Side-chain swaps in a minibinder for a Methylomonas ParB/Sulfiredoxin domain-containing protein

The binder covers a surface of this Methylomonas protein where a largely hydrophobic helical patch meets loops rich in lysine and arginine. It brings three helices and an acidic tail.

Target sequence: MRFRTPRDDYDFDIPDEWWSFAELDQLVSTPGPYYPYKSADAVQIVLLSDIEPPQRSKAIEPFKKYKLVPLLLAFRSPECGLPPIQLVELEDAVYRYRVTNGYHRFYSSIAVGYSHAPAVLFPK

Starting binder: MLESLPPDVRRAMEAALRAAKRGASDEEVIEAFLKLRDEFRKNPDLSMSDLYELWYEEVGDDDQ

Modelled complex:
């Protein structure tokens, strides 16, 4: 299944087979604009459109099935419980934030229709 | 918190993590993860959020 990043900068694919493994043949509507998370300290809710889409070397597969399928299963859970992604704030850049940890969570959040993500911001 | 898991849950968690880190087939890793989820479900004191938090603490979300 093909998706676009929030500013339409990039397309990405999540194989249909992986959606079937996660039992998401239909997109699951979630009650909020971001996935529920367990930690409360230092978390900020950030627009996905403010995050520079992380890119991998072309020599590396874009997604690992064993990381992404459990993520999709977690999004189906009402409590979810995934940790916040980790960002650094950028200065004088097109995007406000860059991902330091959360590559699969960023793209899977877009794929299931979230507009925001819970994040911990690190200073430069 | 791995140490504080019930023994059956801890064994299932360790098996699933070993499969993932060894680079086993996707089917093997996902099957092991689903067995781990089933062990969590047998324990009323554990939640699915505990499962997903522990899983992502251990496997990480690979950086470039």
């Amino acid at each position: 299944m093909r998706f676009r990043t929030p500013r339409d900068d990039y397309d990405f694919d999540i194989p249909d087979e992986w959606w079937s493994f996660a039992e998401l043949d239909q997109l699951v509507s979630t009650p909020g604009p971001y996935y529920p998370y367990k930690s409360a300290d230092a978390v900020q809710i950030v627009l996905l459109s403010d995050i520079e889409p992380p890119q991998r070397s072309k020599a590396i597969e874009p997604f690992k099935k064993y990381k992404l399928v459990p993520l999709l299963l977690a999004f189906r859970s009402p409590e979810c419980g995934l940790p916040p992604i980790q960002l650094v704030e950028l200065e004088d850049a097109v995007y406000r934030y860059r991902v330091t940890n959360g590559y699969h969570r960023f793209y899977s959040s877009i794929a299931v229709g979230y507009s925001h993500a819970p994040a911990v911001l690190f200073p430069k | 918190m791995l140490e504080s898991l019930p023994p059956d849950v801890r064994r299932a968690m360790e098996a699933a993590l070993r499969a993932a880190k060894r680079g086993a087939s996707d089917e093997e890793v996902i099957e092991a993860f689903l067995k781990l989820r089933d062990e969590f479900r047998k324990n009323p004191d554990l939640s699915m959020s505990d499962l997903y938090e522990l899983w992502y603490e251990e496997v990480g979300d690979d950086d470039q």

All structures and outcomes here come from computed predictions, with no affinity measured. Each variant makes its swaps in the reference, the best binder so far, and is compared with it.

1. I'm curious: do M48E and D63P leave the target bound more firmly than the starting binder does? Prediction: yes, more firmly. Position 48, in helix 3, stays peripheral. In the tail, proline rests on target P54 and T100, where aspartate only grazed target R56, and binder W55 gains a hydrogen bond to the target's Y66 backbone. Neither swap can be credited alone; both enter the reference.

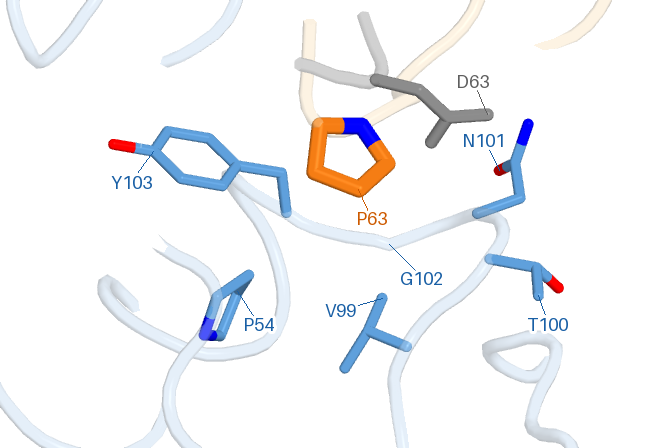
D63P near target P54 and T100, with the old side chain gray, the new one orange and target residues blue. The close-ups each come from a single predicted structure, whose polar contacts are dashed; the text follows the consensus of the predictions, so the two can differ.

2. What's D50N likely to do to binding? Prediction: likely little. This helix 3 residue trades its salt bridge with target K38 for a hydrogen bond, suggesting that a neutral polar partner suffices. The reference keeps D50.

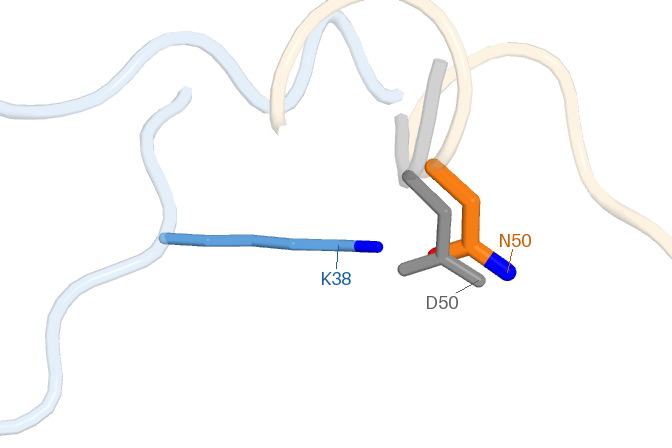
D50N beside target K38.

3. Does I30F cost us anything in binding? Prediction: no, it gains a great deal. Isoleucine in helix 2 touches target F21 and V69; the broader ring also reaches K65 and Y66, apparently filling this patch better. The binder shifts, and its D26 hydrogen-bonds to the target's K65 and Y66 backbone. F30 joins the reference.

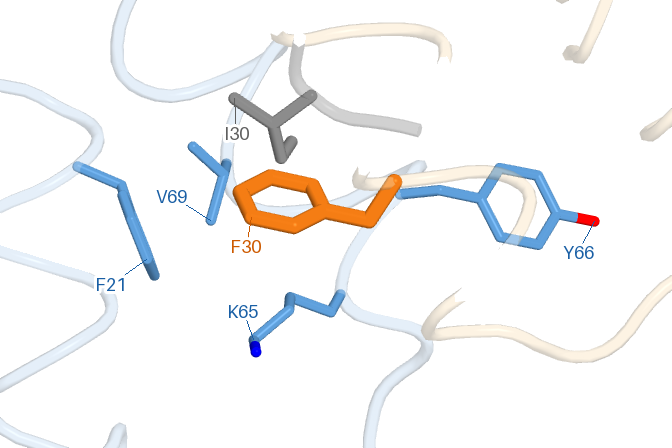
I30F among target F21, K65, Y66 and V69.

4. Do Y52F and D62N leave the target held more firmly? Prediction: no, about as firmly. Without its hydroxyl, the helix 3 ring still lies on target L73 and A74. Neutralizing tail position 62 removes salt bridges to target R56, K64 and K67, though binder D50 regains one with target K38, perhaps compensating. The reference stands.

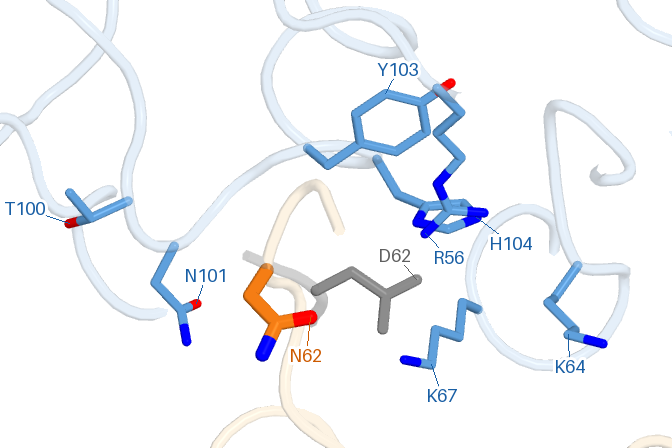
D62N near target R56, K64 and K67.

5. What are E53R and D62N likely to do to binding? Prediction: likely diminish it. In helix 3, a salt bridge with target K38 gives way to neighboring positive charges, while position 62 again loses its bridges. Repulsion may contribute in this setting. Neither swap is kept.

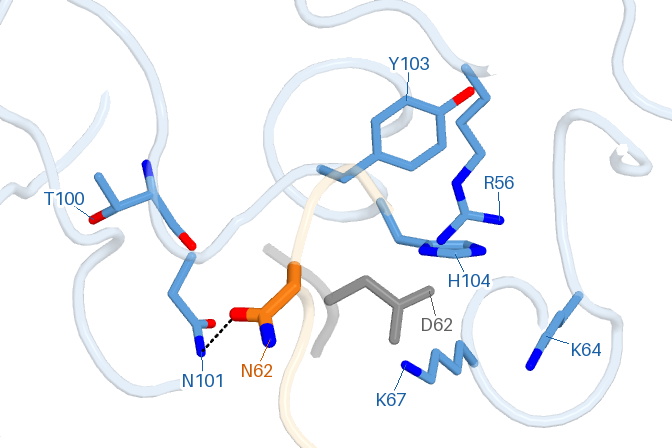
D62N with target R56, K64, K67 and H104.

6. Do D62M and Q64R cost us any binding? Prediction: yes, binding is lost. Methionine cannot make the aspartate's salt bridges and offers a backbone hydrogen bond to target K67 instead. The binder's last residue leaves target P54 and R98 and brings positive charge near target K64. This basic surface probably disfavors a less acidic tail, and the reference stays.

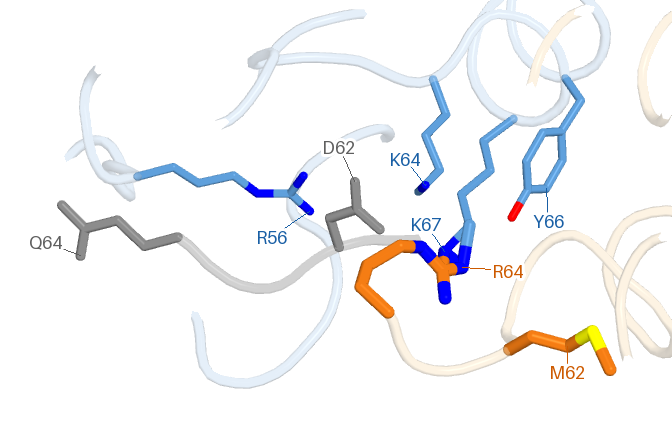
D62M and Q64R near target R56, K64 and K67, with the old binder laid onto the new pose.

7. I wonder whether D61E and Q64K hold the target more firmly. Prediction: no, less firmly. Binder D61 hydrogen-bonds to the backbone of target H104 and R105 and pairs with R105's charge. Glutamate loses these contacts, suggesting that length matters as well as charge. The new terminal lysine only brushes target T100 and may share the blame. Both are dropped.

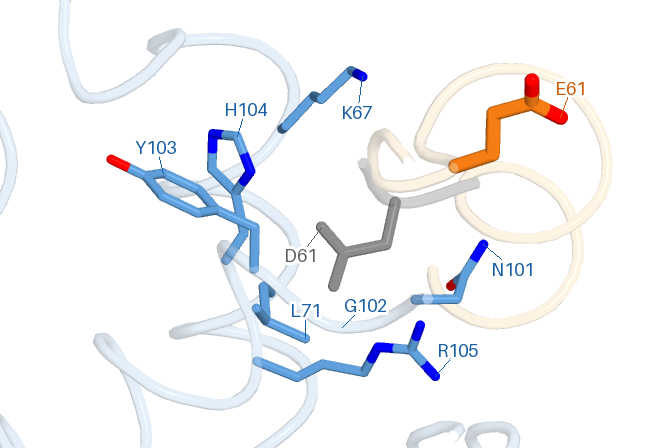
D61E beside target G102, Y103, H104 and R105.

8. What are Y56F and P63D likely to do to binding? Prediction: likely nothing much. The helix 3 ring still covers target L71, L82, P83 and R105, though its hydrogen bond to R105 goes. Binder D63 gains a salt bridge to target K67 as binder D62 loses those to target R56 and K64, possibly an even trade. The reference is unchanged.

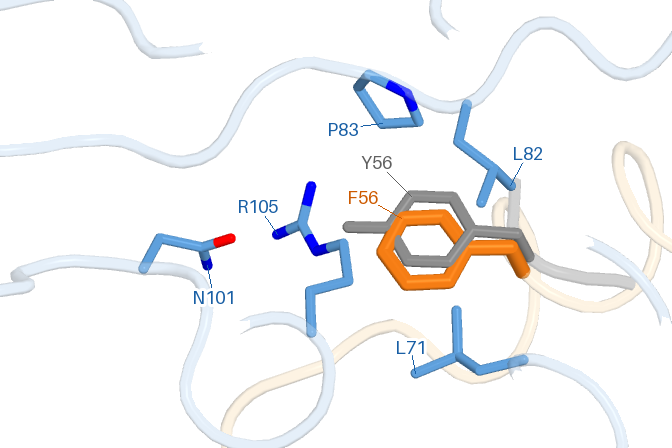
Y56F against target L71, L82, P83 and R105.

9. Do F30L and Y52Q cost us any binding? Prediction: yes, much is lost. Leucine no longer reaches target Y66, and glutamine keeps target A74 but leaves L73. Removing both rings plausibly leaves the hydrophobic patch poorly covered, so neither swap is kept.

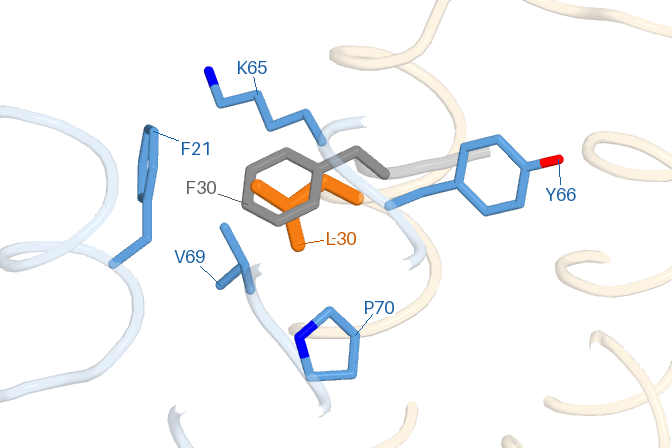
F30L among target F21, K65, Y66 and V69.

10. Is the target bound more firmly with F30I and D62N? Prediction: no, far less firmly. Position 30 withdraws from target K65 and Y66, the binder shifts, and its D26 loses its hydrogen bonds to their backbone. Position 62 also gives up its salt bridges, but variant 3 points to the missing ring as the likelier cause. The reference stands.

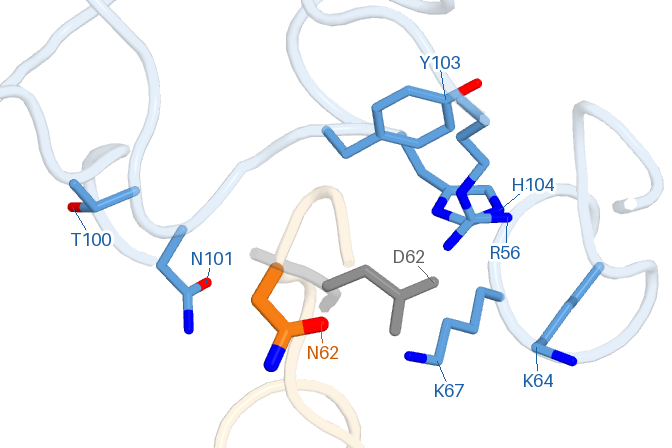
D62N near target R56, K64, K67 and Y103.

11. What are L34P and Y56R likely to do to binding? Prediction: likely diminish it sharply. No reliable bound arrangement emerges, so the reasons are conjecture. Proline may distort helix 2 where leucine met target F21, and arginine puts charge where tyrosine lay against target L71, L82 and the positive R105. Both are discarded.

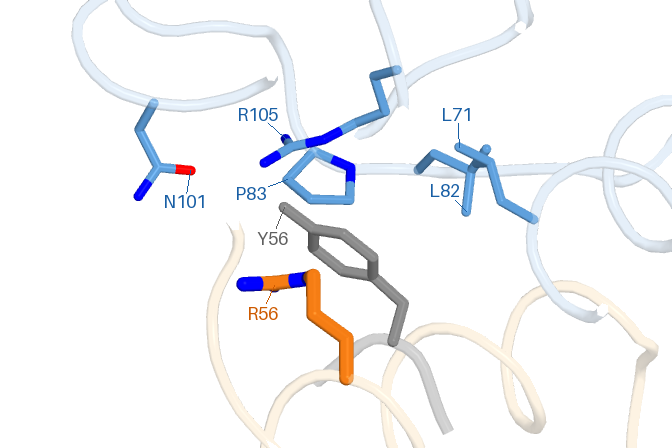
Y56R with target L71, L82, P83 and R105.

12. Do E27M and V29I cost us any binding? Prediction: no cost; binding holds. In helix 2, methionine gives up glutamate's salt bridge with target K65, while isoleucine touches target Y66 as valine did. The bridge seems dispensable, but with no clear gain the reference stays.

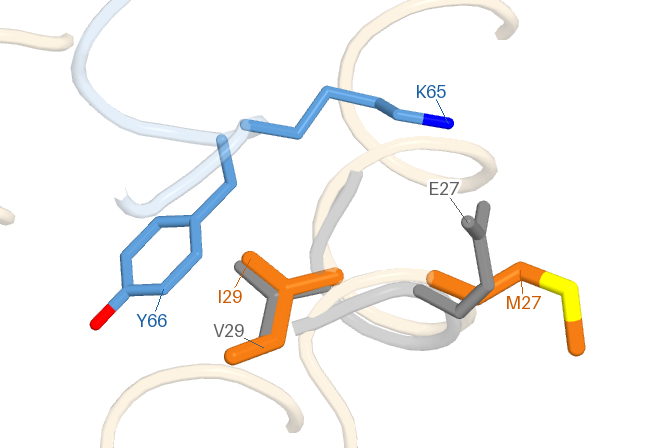
V29I and E27M near target K65 and Y66.

13. Do E27R and W55A leave the target held more firmly? Prediction: no, far less firmly. The model cannot place this binder convincingly. Arginine could repel target K65, and alanine removes the helix 3 tryptophan that lay on target P70 and hydrogen-bonded to the Y66 backbone. Either may be responsible; neither is kept.

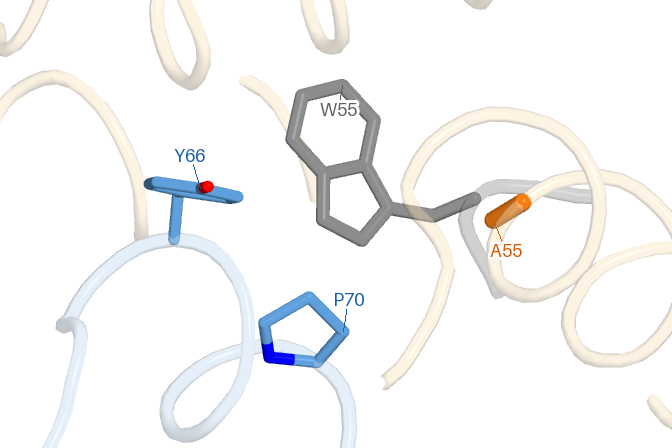
W55A beside target Y66 and P70.

14. What are L34F and P63Y likely to do to binding? Prediction: likely diminish it greatly. Phenylalanine adds target L73 to its contact with F21, and tyrosine settles against target P54 and Y103. Those gains do not explain the result, though binder D26's lost hydrogen bonds to the target's K65 and Y66 backbone may. The reference stands.

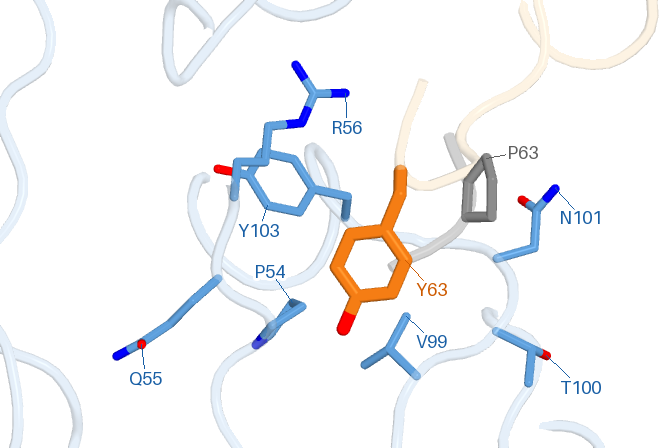
P63Y near target P54, R56 and Y103.

15. Do E53R and Y56T cost us any binding? Prediction: no, they gain binding. Arginine loses the bridge to target K38 but lies against target G81, avoiding the close like charges of variant 5. Threonine still touches target L71, P83 and R105, while binder Y52 and W55 add packing on target P70 and Y66, respectively. Helix 3 may be seated better, though neither swap is isolated. Both enter the reference.

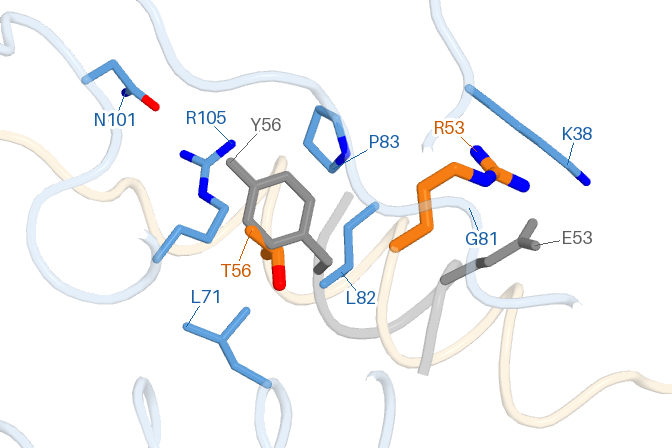
Y56T and E53R near target K38, G81, P83 and R105.

16. I'm curious whether Y52F and D62N bind the target more firmly on this reference. Prediction: yes, more firmly. The ring leaves target P70 but keeps L73 and A74. Unlike in variant 4, binder D62 here has no salt bridges to lose, which may explain the difference. N62 makes hydrogen bonds with target R56 and N101, and binder S49 with target K38 and E79. Both swaps are carried forward.

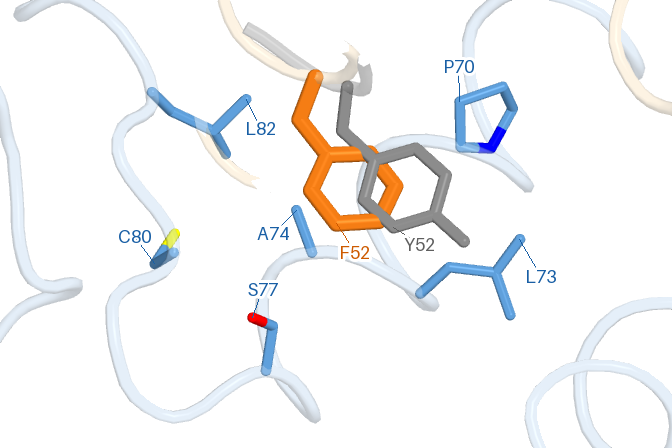
Y52F beside target P70, L73 and A74.

17. What are F52I and V59P likely to do to binding? Prediction: likely diminish it severely. Isoleucine leaves target L73, touching P70, A74 and C80. Proline, at the end of helix 3, loses valine's packing on target Y66 and K67 and its backbone hydrogen bond to K67, perhaps by disturbing the turn into the tail. Both are dropped.

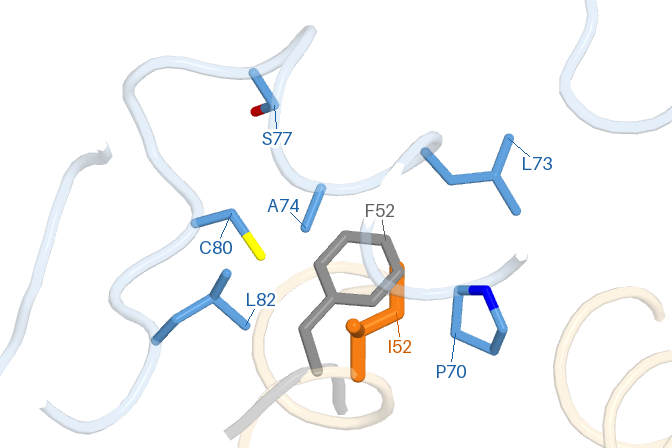
F52I among target P70, L73, A74 and C80.

The best design overall is variant 16, carrying I30F, M48E, Y52F, E53R, Y56T, D62N and D63P. It is predicted to bind far better than the start, with a confidently modelled interface.

Final binder: MLESLPPDVRRAMEAALRAAKRGASDEEVFEAFLKLRDEFRKNPDLSESDLFRLWTEEVGDNPQ

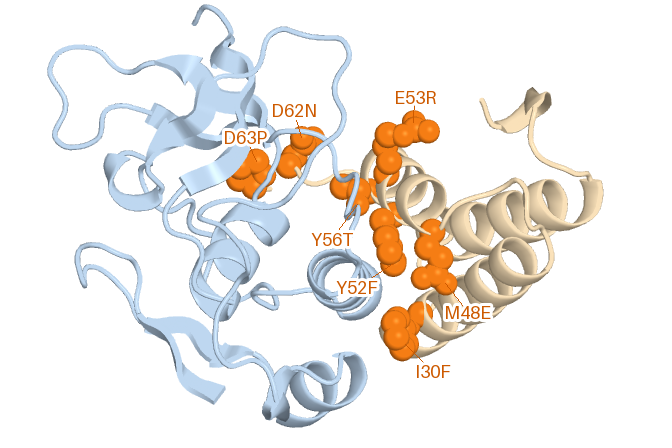
The final complex, with the target pale blue, the binder pale orange and side chains that differ from the start as orange spheres.

For this target, the predictions most clearly favor phenylalanine at binder position 30, spanning target F21, K65, Y66 and V69, with binder D26 bonded to the nearby target backbone. Evidence from paired swaps also favors a ring at binder 52 over target L73 and A74, tryptophan at 55 and valine at 59 against target Y66, and a short acidic residue at 61 beside target H104 and R105. Binder position 56 can be aromatic or, alongside R53, threonine. Asparagine at 62 and proline at 63 suit the final tail, while the salt bridges from 27 and 50 appear optional.

The predictions discourage smaller aliphatic residues at binder 30, proline at 34 or 59, added bulk at 34 and 63 together, and positive charge at the tail's end, though most of these were tried only in pairs. A swap's predicted value can also change with the reference, so a neutral or losing one may merit another try.